The starting design was an antibody Fv modelled against a PemK/MazF family toxin from a type II toxin-antitoxin system of Congzhengia.

Target sequence: MNQIRTGDIFLVDFKADTSSNIIRGFRPAIVVKTSNNSPLIHLVPLSTSVRKKLNCFHIKITGYGLDKPSIALIEQICPMDKSKLGKKIGSISKKSELQHILNSVKHFFELDAA

Starting design: VH: QVQLQQPGAELVKPGASVKLSCKASGYTFSDRYMNWVKQRPGQGLEWIGNIWPDDSWINYNERFKSKATLTVDTSSSTAYMQLSSLTSDDSAVYYCARDSEKYGGMSYWGQGTLVTVSA VL: EIVMTQAAPSVPVTPGESVSISCRSSKSLLAVMGTNRLYWFLQRPGQSPQLLIYRASNRASGVPDRFSGSGSGTAFTLRISRVEAEDVGVYYCLQALPNPDTFGAGTKLELK

Predicted complex (target, then binder):
Amino acid sequence: MNQIRTGDIFLVDFKADTSSNIIRGFRPAIVVKTSNNSPLIHLVPLSTSVRKKLNCFHIKITGYGLDKPSIALIEQICPMDKSKLGKKIGSISKKSELQHILNSVKHFFELDAA
Amino acid sequence: QVQLQQPGAELVKPGASVKLSCKASGYTFSDRYMNWVKQRPGQGLEWIGNIWPDDSWINYNERFKSKATLTVDTSSSTAYMQLSSLTSDDSAVYYCARDSEKYGGMSYWGQGTLVTVSA
Amino acid sequence: EIVMTQAAPSVPVTPGESVSISCRSSKSLLAVMGTNRLYWFLQRPGQSPQLLIYRASNRASGVPDRFSGSGSGTAFTLRISRVEAEDVGVYYCLQALPNPDTFGAGTKLELK
């Protein structure tokens, strides 16, 4: 029985229009929201490039089964059907790092009092 | 030292099922995908699927999804593959193989189990 | 599903020669992170497969330096310099990017 947890990292094929600024291609992504009540999850995609981003919500992540140091693109959070997940490649096991990612999602949507 | 132990042979009748075992030692069983690979006599290799033993996350090759069922018993560090509704096309050597990386690599292989389906 | 093509079903070789074995994929195996999910295996007669090369160009532990991998995207090469008798067997490439993992049909290395 396949169980999906917040902080899990999956390989996902992001299929987007080639004319858009939305991330695309086979890449790792972090599960930031999942529920037993829904076939949908929310993912933050990872990238190795920072130079072309207009947004400062980029979090560096190393380890956890990733081949290279990576950057979580908080601003590219998106829904995905659970059936579209590829291989699980790791999980963010350090709780403080996972919380930092989740706090960045919160801050991106301007939900902090700061 | 990593070892994957498989029985040498299974003789089964058409229509029956068989459950193949792969007992792992020398590493933390829950830490790596266990793969299953089919090889018919004189033929190439086919990937059946793999399982992440920690949470039983399974990836199946669609061709085998109705034929094979992957499970693990973490208390005995053993991976299993059940093959159902056997036909002569299922006669083959079946390998288990552990990934060297968190995914991919298949660096450690069992010796294979020869399944013979005979009327 | 990604098709892996090894165009040569066999390659005859004289001991001491160098040889190259090719593998092509129907789609790019370069993950966005810059790694190619391409692996090379040797299956000697009567034995289980042995991993030689991981991620296109990295030798597995214990593999002699006469084995090297190269290539990127859709075209990959395994090179064996100074072939020895123990190198006889069938060489398979494998892609492990999307599910399912897929092998090439194999290339048999034979001594003349």
């Amino acid at each position: 029985m396949n169980q999906i947890r917040t902080g899990d990292i999956f390989l996902v094929d992001f299929k987007a229009d080639t004319s858009s600024n939305i991330i695309r291609g086979f890449r790792p992504a972090i599960v930031v929201k999942t529920s037993n009540n829904s076939p949908l999850i929310h993912l933050v995609p990872l990238s190795t490039s920072v130079r072309k981003k207009l947004n400062c919500f980029h979090i560096k992540i190393t380890g956890y089964g990733l081949d290279k140091p990576s950057i979580a693109l908080i601003e590219q959070i998106c829904p995905m059907d659970k059936s579209k997940l590829g291989k699980k490649i790791g999980s963010i096991s350090k709780k403080s790092e996972l919380q930092h990612i989740l706090n960045s999602v919160k801050h991106f949507f301007e939900l902090d009092a700061a | 030292q990593v070892q994957l132990q498989q029985p040498g042979a299974e003789l089964v009748k058409p229509g029956a099922s068989v459950k193949l075992s792969c007992k792992a030692s020398g590493y933390t069983f829950s830490d790596r995908y266990m793969n299953w690979v089919k090889q018919r006599p004189g033929q190439g290799l086919e990937w059946i699927g793999n399982i992440w033993p920690d949470d039983s996350w399974i990836n199946y090759n669609e061709r085998f999804k109705s034929k094979a069922t992957l499970t693990v018993d973490t208390s005995s560090s053993t991976a299993y593959m059940q093959l159902s509704s056997l036909t002569s096309d299922d006669s083959a050597v079946y390998y288990c193989a552990r990934d060297s990386e968190k995914y991919g690599g298949m660096s450690y292989w069992g010796q294979g189990t020869l399944v013979t389906v005979s009327a | 599903e990604i098709v892996m093509t090894q165009a040569a079903p066999s390659v005859p070789v004289t001991p001491g020669e160098s040889v190259s074995i090719s593998c092509r994929s129907s789609k790019s195996l370069l993950a966005v992170m810059g790694t190619n999910r391409l692996y090379w295996f040797l299956q000697r007669p009567g034995q289980s497969p042995q991993l030689l090369i991981y991620r296109a160009s990295n030798r597995a532990s214990g593999v002699p330096d006469r084995f090297s991998g190269s290539g990127s995207g859709t075209a990959f090469t395994l090179r064996i310099s100074r072939v020895e008798a123990e190198d006889v067997g069938v060489y398979y490439c494998l892609q492990a990017l999307p599910n399912p993992d897929t092998f090439g049909a194999g290339t048999k290395l034979e001594l003349k």

Binder residues are marked VH or VL and numbered sequentially along each chain; all others belong to the target. Every structure and outcome here was computed, with predicted complexes assessed at their interface, and nothing was measured.

On the heavy side, VH Trp57 lay across Asn2, Gln3, Ile4, Phe10, Leu85 and Lys88, VH Tyr33 hydrogen-bonded to the Lys88 backbone, and VH Asp55 paired with Arg5 and Lys88. On the light side, VL Val32 and VL Met33 sat along the stretch from Gly25 to Pro28, with VL Leu97 and VL Pro98 against Phe26. VL Arg37 formed a salt bridge with Asp67, and VL Asp101 one with Lys87. This design was the first template, meaning the best so far, on which each mutant was built and against which it was judged.

The first mutant swapped VH Tyr33 to Ile and VL Thr35 to His, which in this model appeared to leave the binder far worse at binding. The tyrosine had rested on Lys88 and bonded to its backbone, something an isoleucine side chain cannot do, while the threonine had only grazed Asp67 and Lys68. The mutant could not be placed reliably, so the new contacts and each swap's share were unknown.

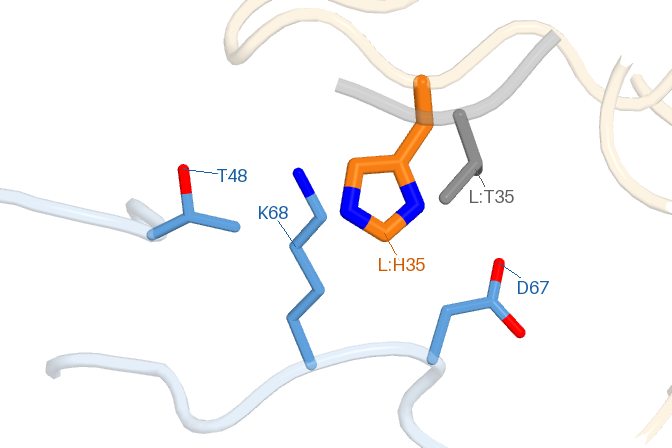
VL Thr35 to His near Thr48, Asp67 and Lys68, with the old side chain gray, the new one orange and target residues blue. In every panel, a dashed line is a polar contact in that particular model; the text follows the consensus of the predictions, so the two can differ.

With VH Trp57 to Ser and VH Asn59 to Gln in place, the target was predicted to be engaged far worse than by the template. Serine offers almost none of tryptophan's broad surface, and glutamine lengthened a side chain that had touched Lys87. Losing the ring was a plausible cause, but no dependable pose emerged to show it.

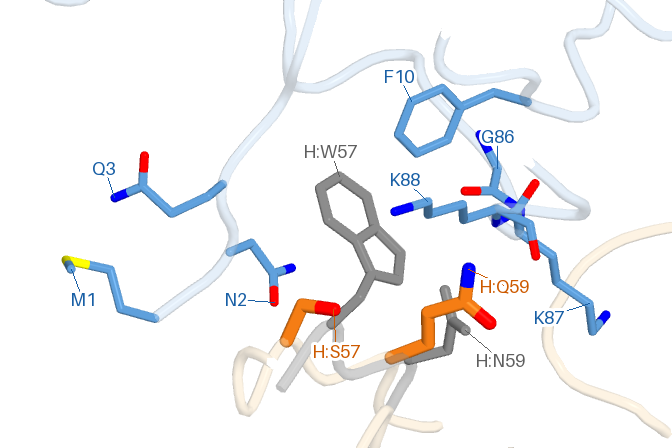
VH Trp57 to Ser and VH Asn59 to Gln, laid onto the template's pose, near Asn2, Gln3, Phe10, Lys87 and Lys88.

Swapping VL Thr35 to Phe and VL Arg37 to Tyr was likely a large setback. The pair removed the charge that had met Asp67 and brought aromatic bulk to a charged loop. Either could have mattered, and the model settled on no clear placement.

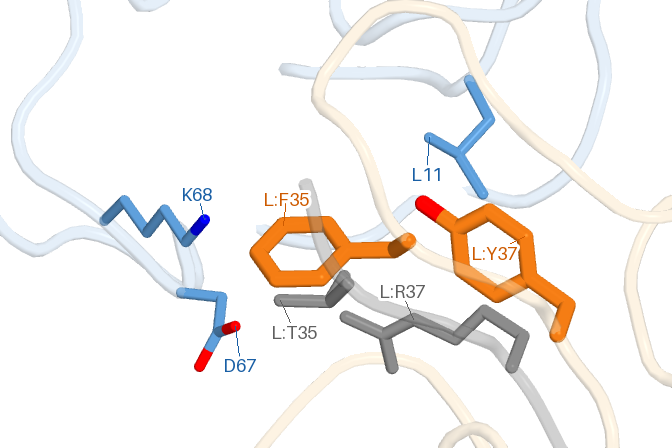
VL Thr35 to Phe and VL Arg37 to Tyr near Leu11, Asp67 and Lys68.

In the model, VH Tyr33 to Asn with VL Pro98 to Tyr appeared to weaken binding. Asparagine can hydrogen-bond but lacks the reach and ring that had served at Lys88, and tyrosine is much larger than the proline beside Phe26. The pose was too uncertain to check either idea.

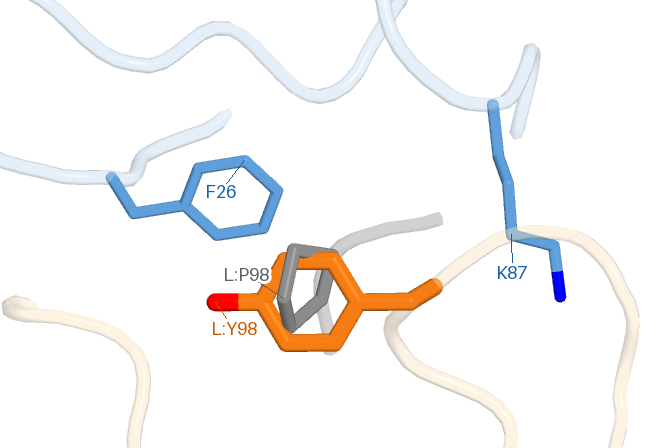
VL Pro98 to Tyr near Phe26 and Lys87.

With VH Tyr33 to Glu and VL Met33 to Phe, predicted engagement fell far below the template's. The flexible methionine had fitted among Pro28, Ser47, Thr48 and Ser70, its backbone bonded to Lys68, and a rigid ring may have suited that space poorly. Glutamate offered Lys88 an opposite charge but no aromatic face. No trustworthy complex was obtained.

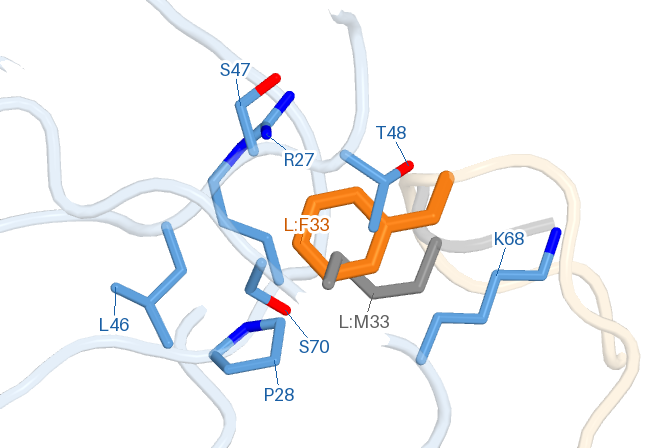
VL Met33 to Phe among Arg27, Pro28, Leu46, Ser47, Thr48, Lys68 and Ser70.

VH Phe29 to Leu together with VL Pro98 to Val was likely a large improvement, and this mutant became the template. The contacts did not readily explain it: VH position 29 made no steady contact before or after, and the valine lost proline's hold on Phe26. Elsewhere, VH Trp52 gained Gly90 and VL Thr35 settled against Lys68, while VL Arg37 drew near the like-charged Lys87. VH Lys102 left Gly65, VH Tyr103 left Ile89, and VL Asn99 lost its hydrogen bond to Lys87. The loops may have reseated, but neither swap could be credited alone.

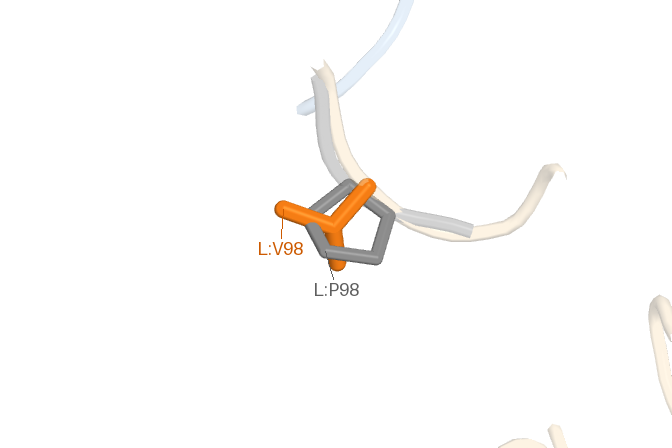
VL Pro98 to Val, with the old binder laid onto the new pose and no target residue close enough to draw.

In this model, VH Asp54 to Ser and VL Thr35 to Ile appeared to leave binding no better or worse, and the template was kept. Serine gave up a salt bridge with Arg5. Isoleucine still lay against Asp67 and Lys68 but lost threonine's hydrogen bond to Asp67. Both polar links seemed dispensable, unless something offset their loss.

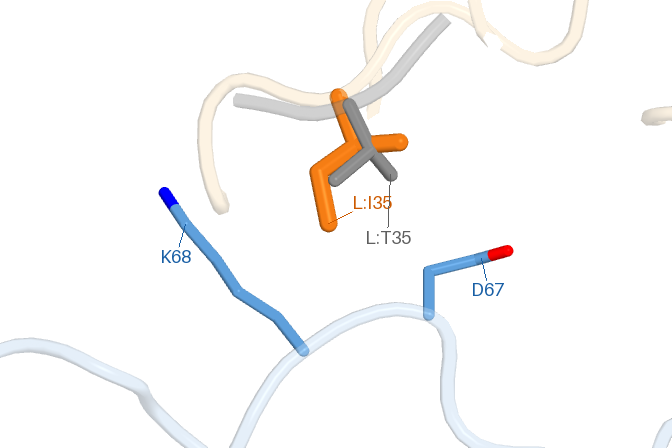
VL Thr35 to Ile beside Asp67 and Lys68.

With VL Gly34 to Arg and VL Thr35 to Ile, the target was predicted to be engaged worse than by the template. The isoleucine behaved as before, and the arginine, like the glycine, only brushed Lys68. Since the isoleucine had been tolerated in the previous pairing, suspicion fell on the arginine, which may have restricted the loop or placed positive charge too near the lysine.

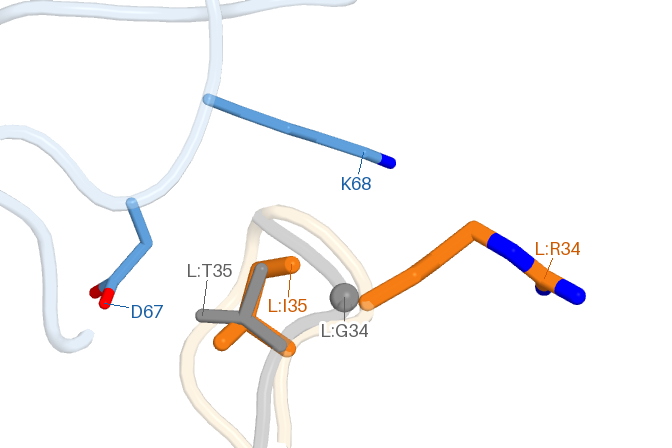
VL Gly34 to Arg and VL Thr35 to Ile beside Asp67 and Lys68.

VH Asp31 to Pro with VL Asn99 to Asp was likely a setback. The aspartate turned a simple contact with Lys87 into a salt bridge, and VH position 31 had no lasting contact either way, so the contacts did not account for the loss. Proline may have strained CDR-H1, or the new acid may have sat too near VL Asp101.

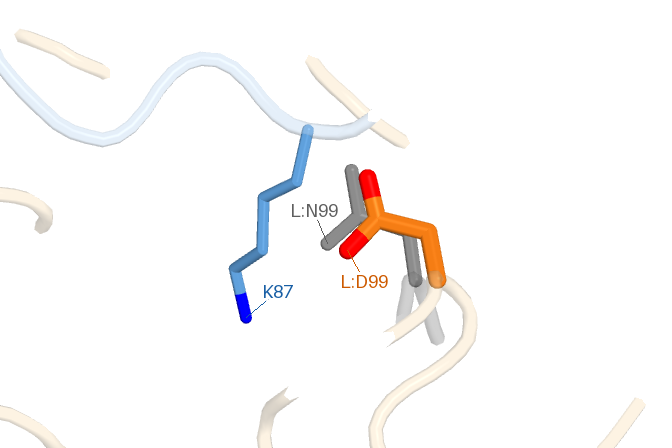
VL Asn99 to Asp beside Lys87.

VL Arg55 to Gly, made alone, appeared to leave the modelled binder far worse at binding. The arginine had lain against Asp67 and formed a salt bridge with it, and glycine did neither. VL Thr35 also lost its bond to Asp67 and its contact with Lys68, suggesting that the arginine helped hold this whole patch together.

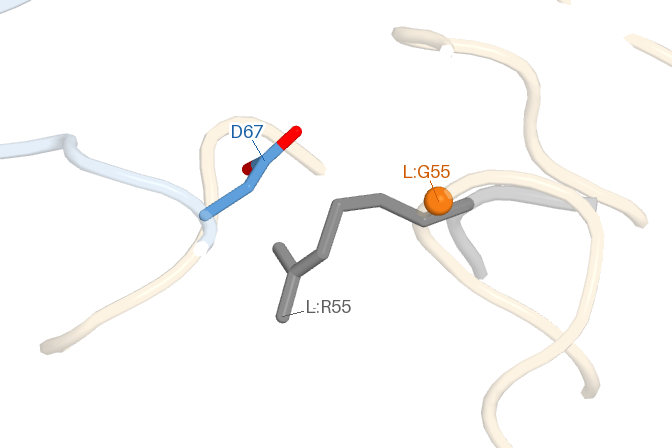
VL Arg55 to Gly beside Asp67.

With only VH Trp57 to His changed, predicted engagement was far poorer than the template's. Histidine hydrogen-bonded to Asn2 and still touched Phe10, but no longer covered Gln3, Ile4 or Lys88. Light-chain contacts shifted too, and VL Ala96 lost its backbone bond to Lys87. A new hydrogen bond apparently could not replace the larger ring's coverage.

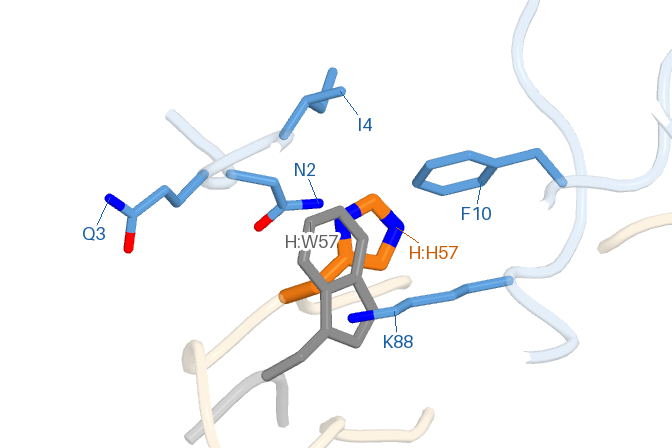
VH Trp57 to His among Asn2, Gln3, Ile4, Phe10 and Lys88.

VH Tyr33 to Asp with VL Asp101 to Leu was likely a large setback. The aspartate lost tyrosine's grip on Lys88 and merely skimmed Lys87, while the leucine touched Lys87 without the salt bridge. The VL Ala96 bond to Lys87 went as well. New contacts, from VH Arg32 to the Ile89 backbone and from VL Val98 to Phe26, did not compensate.

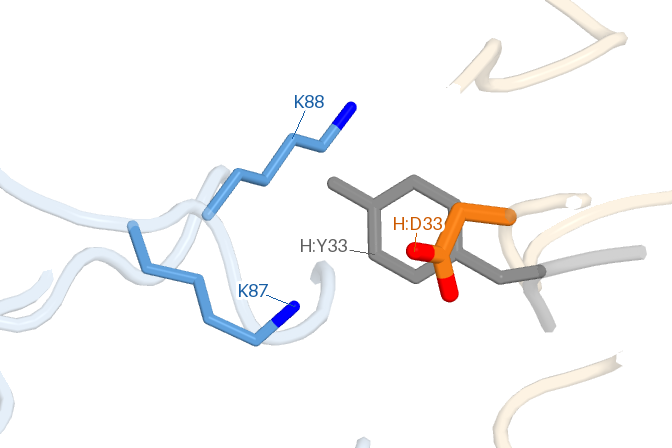
VH Tyr33 to Asp near Lys87 and Lys88.

VL Asp101 to Leu on its own also appeared to leave modelled binding far worse. The leucine hardly reached Lys87, whose charge it could not balance. This swap thus sufficed for a large loss, leaving the share of VH Tyr33 to Asp in the previous mutant unresolved.

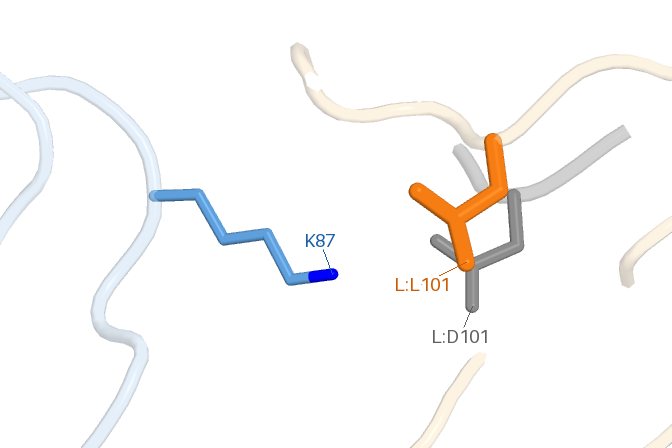
VL Asp101 to Leu beside Lys87.

With VL Ala31 to Leu in place, the target was predicted to be engaged better, and this mutant became the template. Alanine had scarcely reached Phe26, whereas leucine nestled against both Phe26 and Leu11, probably filling a hydrophobic gap. VL Met33 also gained Leu46, although VL Val32 eased off Phe26 and VL Thr35 off Lys68.

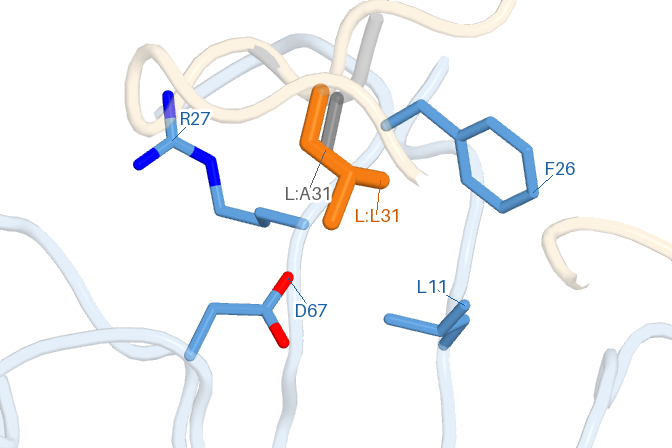
VL Ala31 to Leu near Leu11, Phe26, Arg27 and Asp67.

Taking VL Leu31 to Pro was likely a large setback. Proline kept Phe26 but lost Leu11, while VL Met33 lost its backbone bond to Lys68 and VL Thr35 no longer lay against Asp67. Beyond its shorter reach, proline's constrained backbone may have distorted CDR-L1.

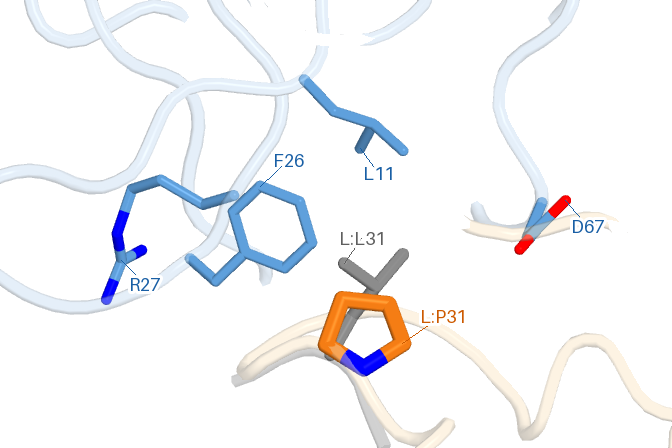
VL Leu31 to Pro near Leu11, Phe26, Arg27 and Asp67.

In this model, VH Arg32 to Tyr with VL Leu97 to Ile appeared to make no real difference to binding, and the template stayed. The arginine had made only glancing contact with Tyr64 and Gly65, and the tyrosine made nothing steady. Isoleucine met Phe26 as leucine had, consistent with their similar size and hydrophobicity. Gains elsewhere, including a salt bridge from VH Asp54 to Arg5, brought no clear benefit.

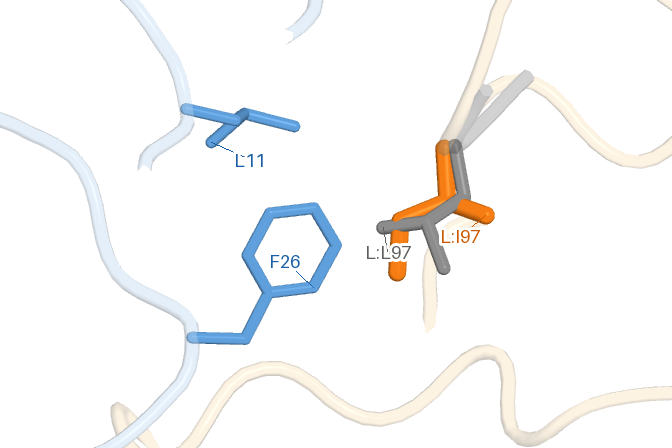
VL Leu97 to Ile near Leu11 and Phe26.

With VH Trp57 to Leu and VL Leu97 to Asp, predicted engagement was far worse than the template's. Leucine kept hydrophobic character at VH position 57 but not the broad ring, and aspartate put a charge at the position that had faced Phe26. No reliable pose was found, and the two effects could not be separated.

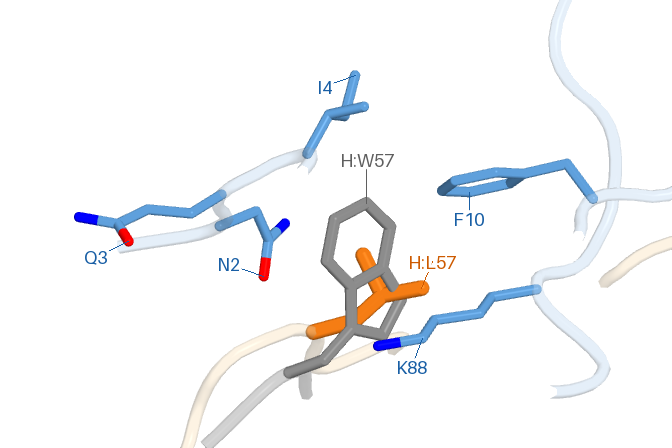
VH Trp57 to Leu among Asn2, Gln3, Ile4, Phe10 and Lys88.

The best design overall carried VH Phe29 to Leu, VL Pro98 to Val and VL Ala31 to Leu. It was predicted to bind far better than the start, with a confidently modelled interface in which VL Val98 now also touched Phe26.

Final design: VH: QVQLQQPGAELVKPGASVKLSCKASGYTLSDRYMNWVKQRPGQGLEWIGNIWPDDSWINYNERFKSKATLTVDTSSSTAYMQLSSLTSDDSAVYYCARDSEKYGGMSYWGQGTLVTVSA VL: EIVMTQAAPSVPVTPGESVSISCRSSKSLLLVMGTNRLYWFLQRPGQSPQLLIYRASNRASGVPDRFSGSGSGTAFTLRISRVEAEDVGVYYCLQALVNPDTFGAGTKLELK

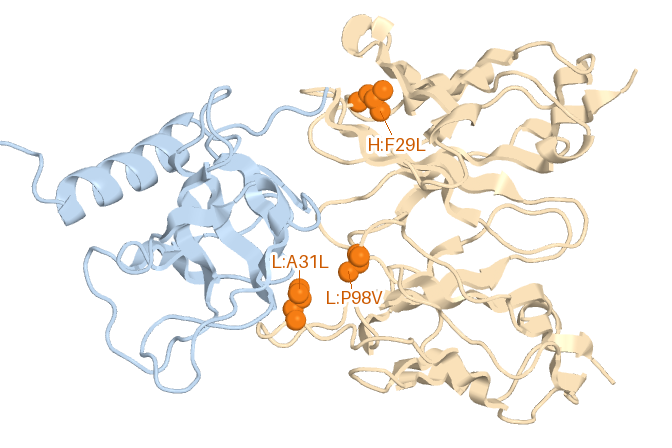
The whole final complex, with the target pale blue, the binder pale orange and side chains that differ from the start as orange spheres.

For this target, the predictions favored hydrophobic coverage of two patches, backed by matched charges. The patch around Ile4 and Phe10 wanted the large aromatic ring of VH Trp57. The patch at Leu11 and Phe26 wanted aliphatic side chains: leucine at VL position 31, with leucine or isoleucine at VL position 97. Asp67 called for the positive charge of VL Arg55, and Lys87 for the negative charge of VL Asp101. VH Tyr33 at Lys88, VL Met33 near Pro28 and VL Arg37 at Asp67 also looked worth keeping, as did the pairing of VH Leu29 with VL Val98, though none of these residues was tested alone.

The predictions argued against shrinking VH Trp57, removing the charge of VL Arg55 or VL Asp101, or putting proline at VL position 31. Less firmly, they discouraged bulky residues at VL positions 34 and 35. An added hydrogen bond or salt bridge did not ensure a gain; the clearest predicted benefit from a single swap came from extending a small side chain onto nearby hydrophobic surface.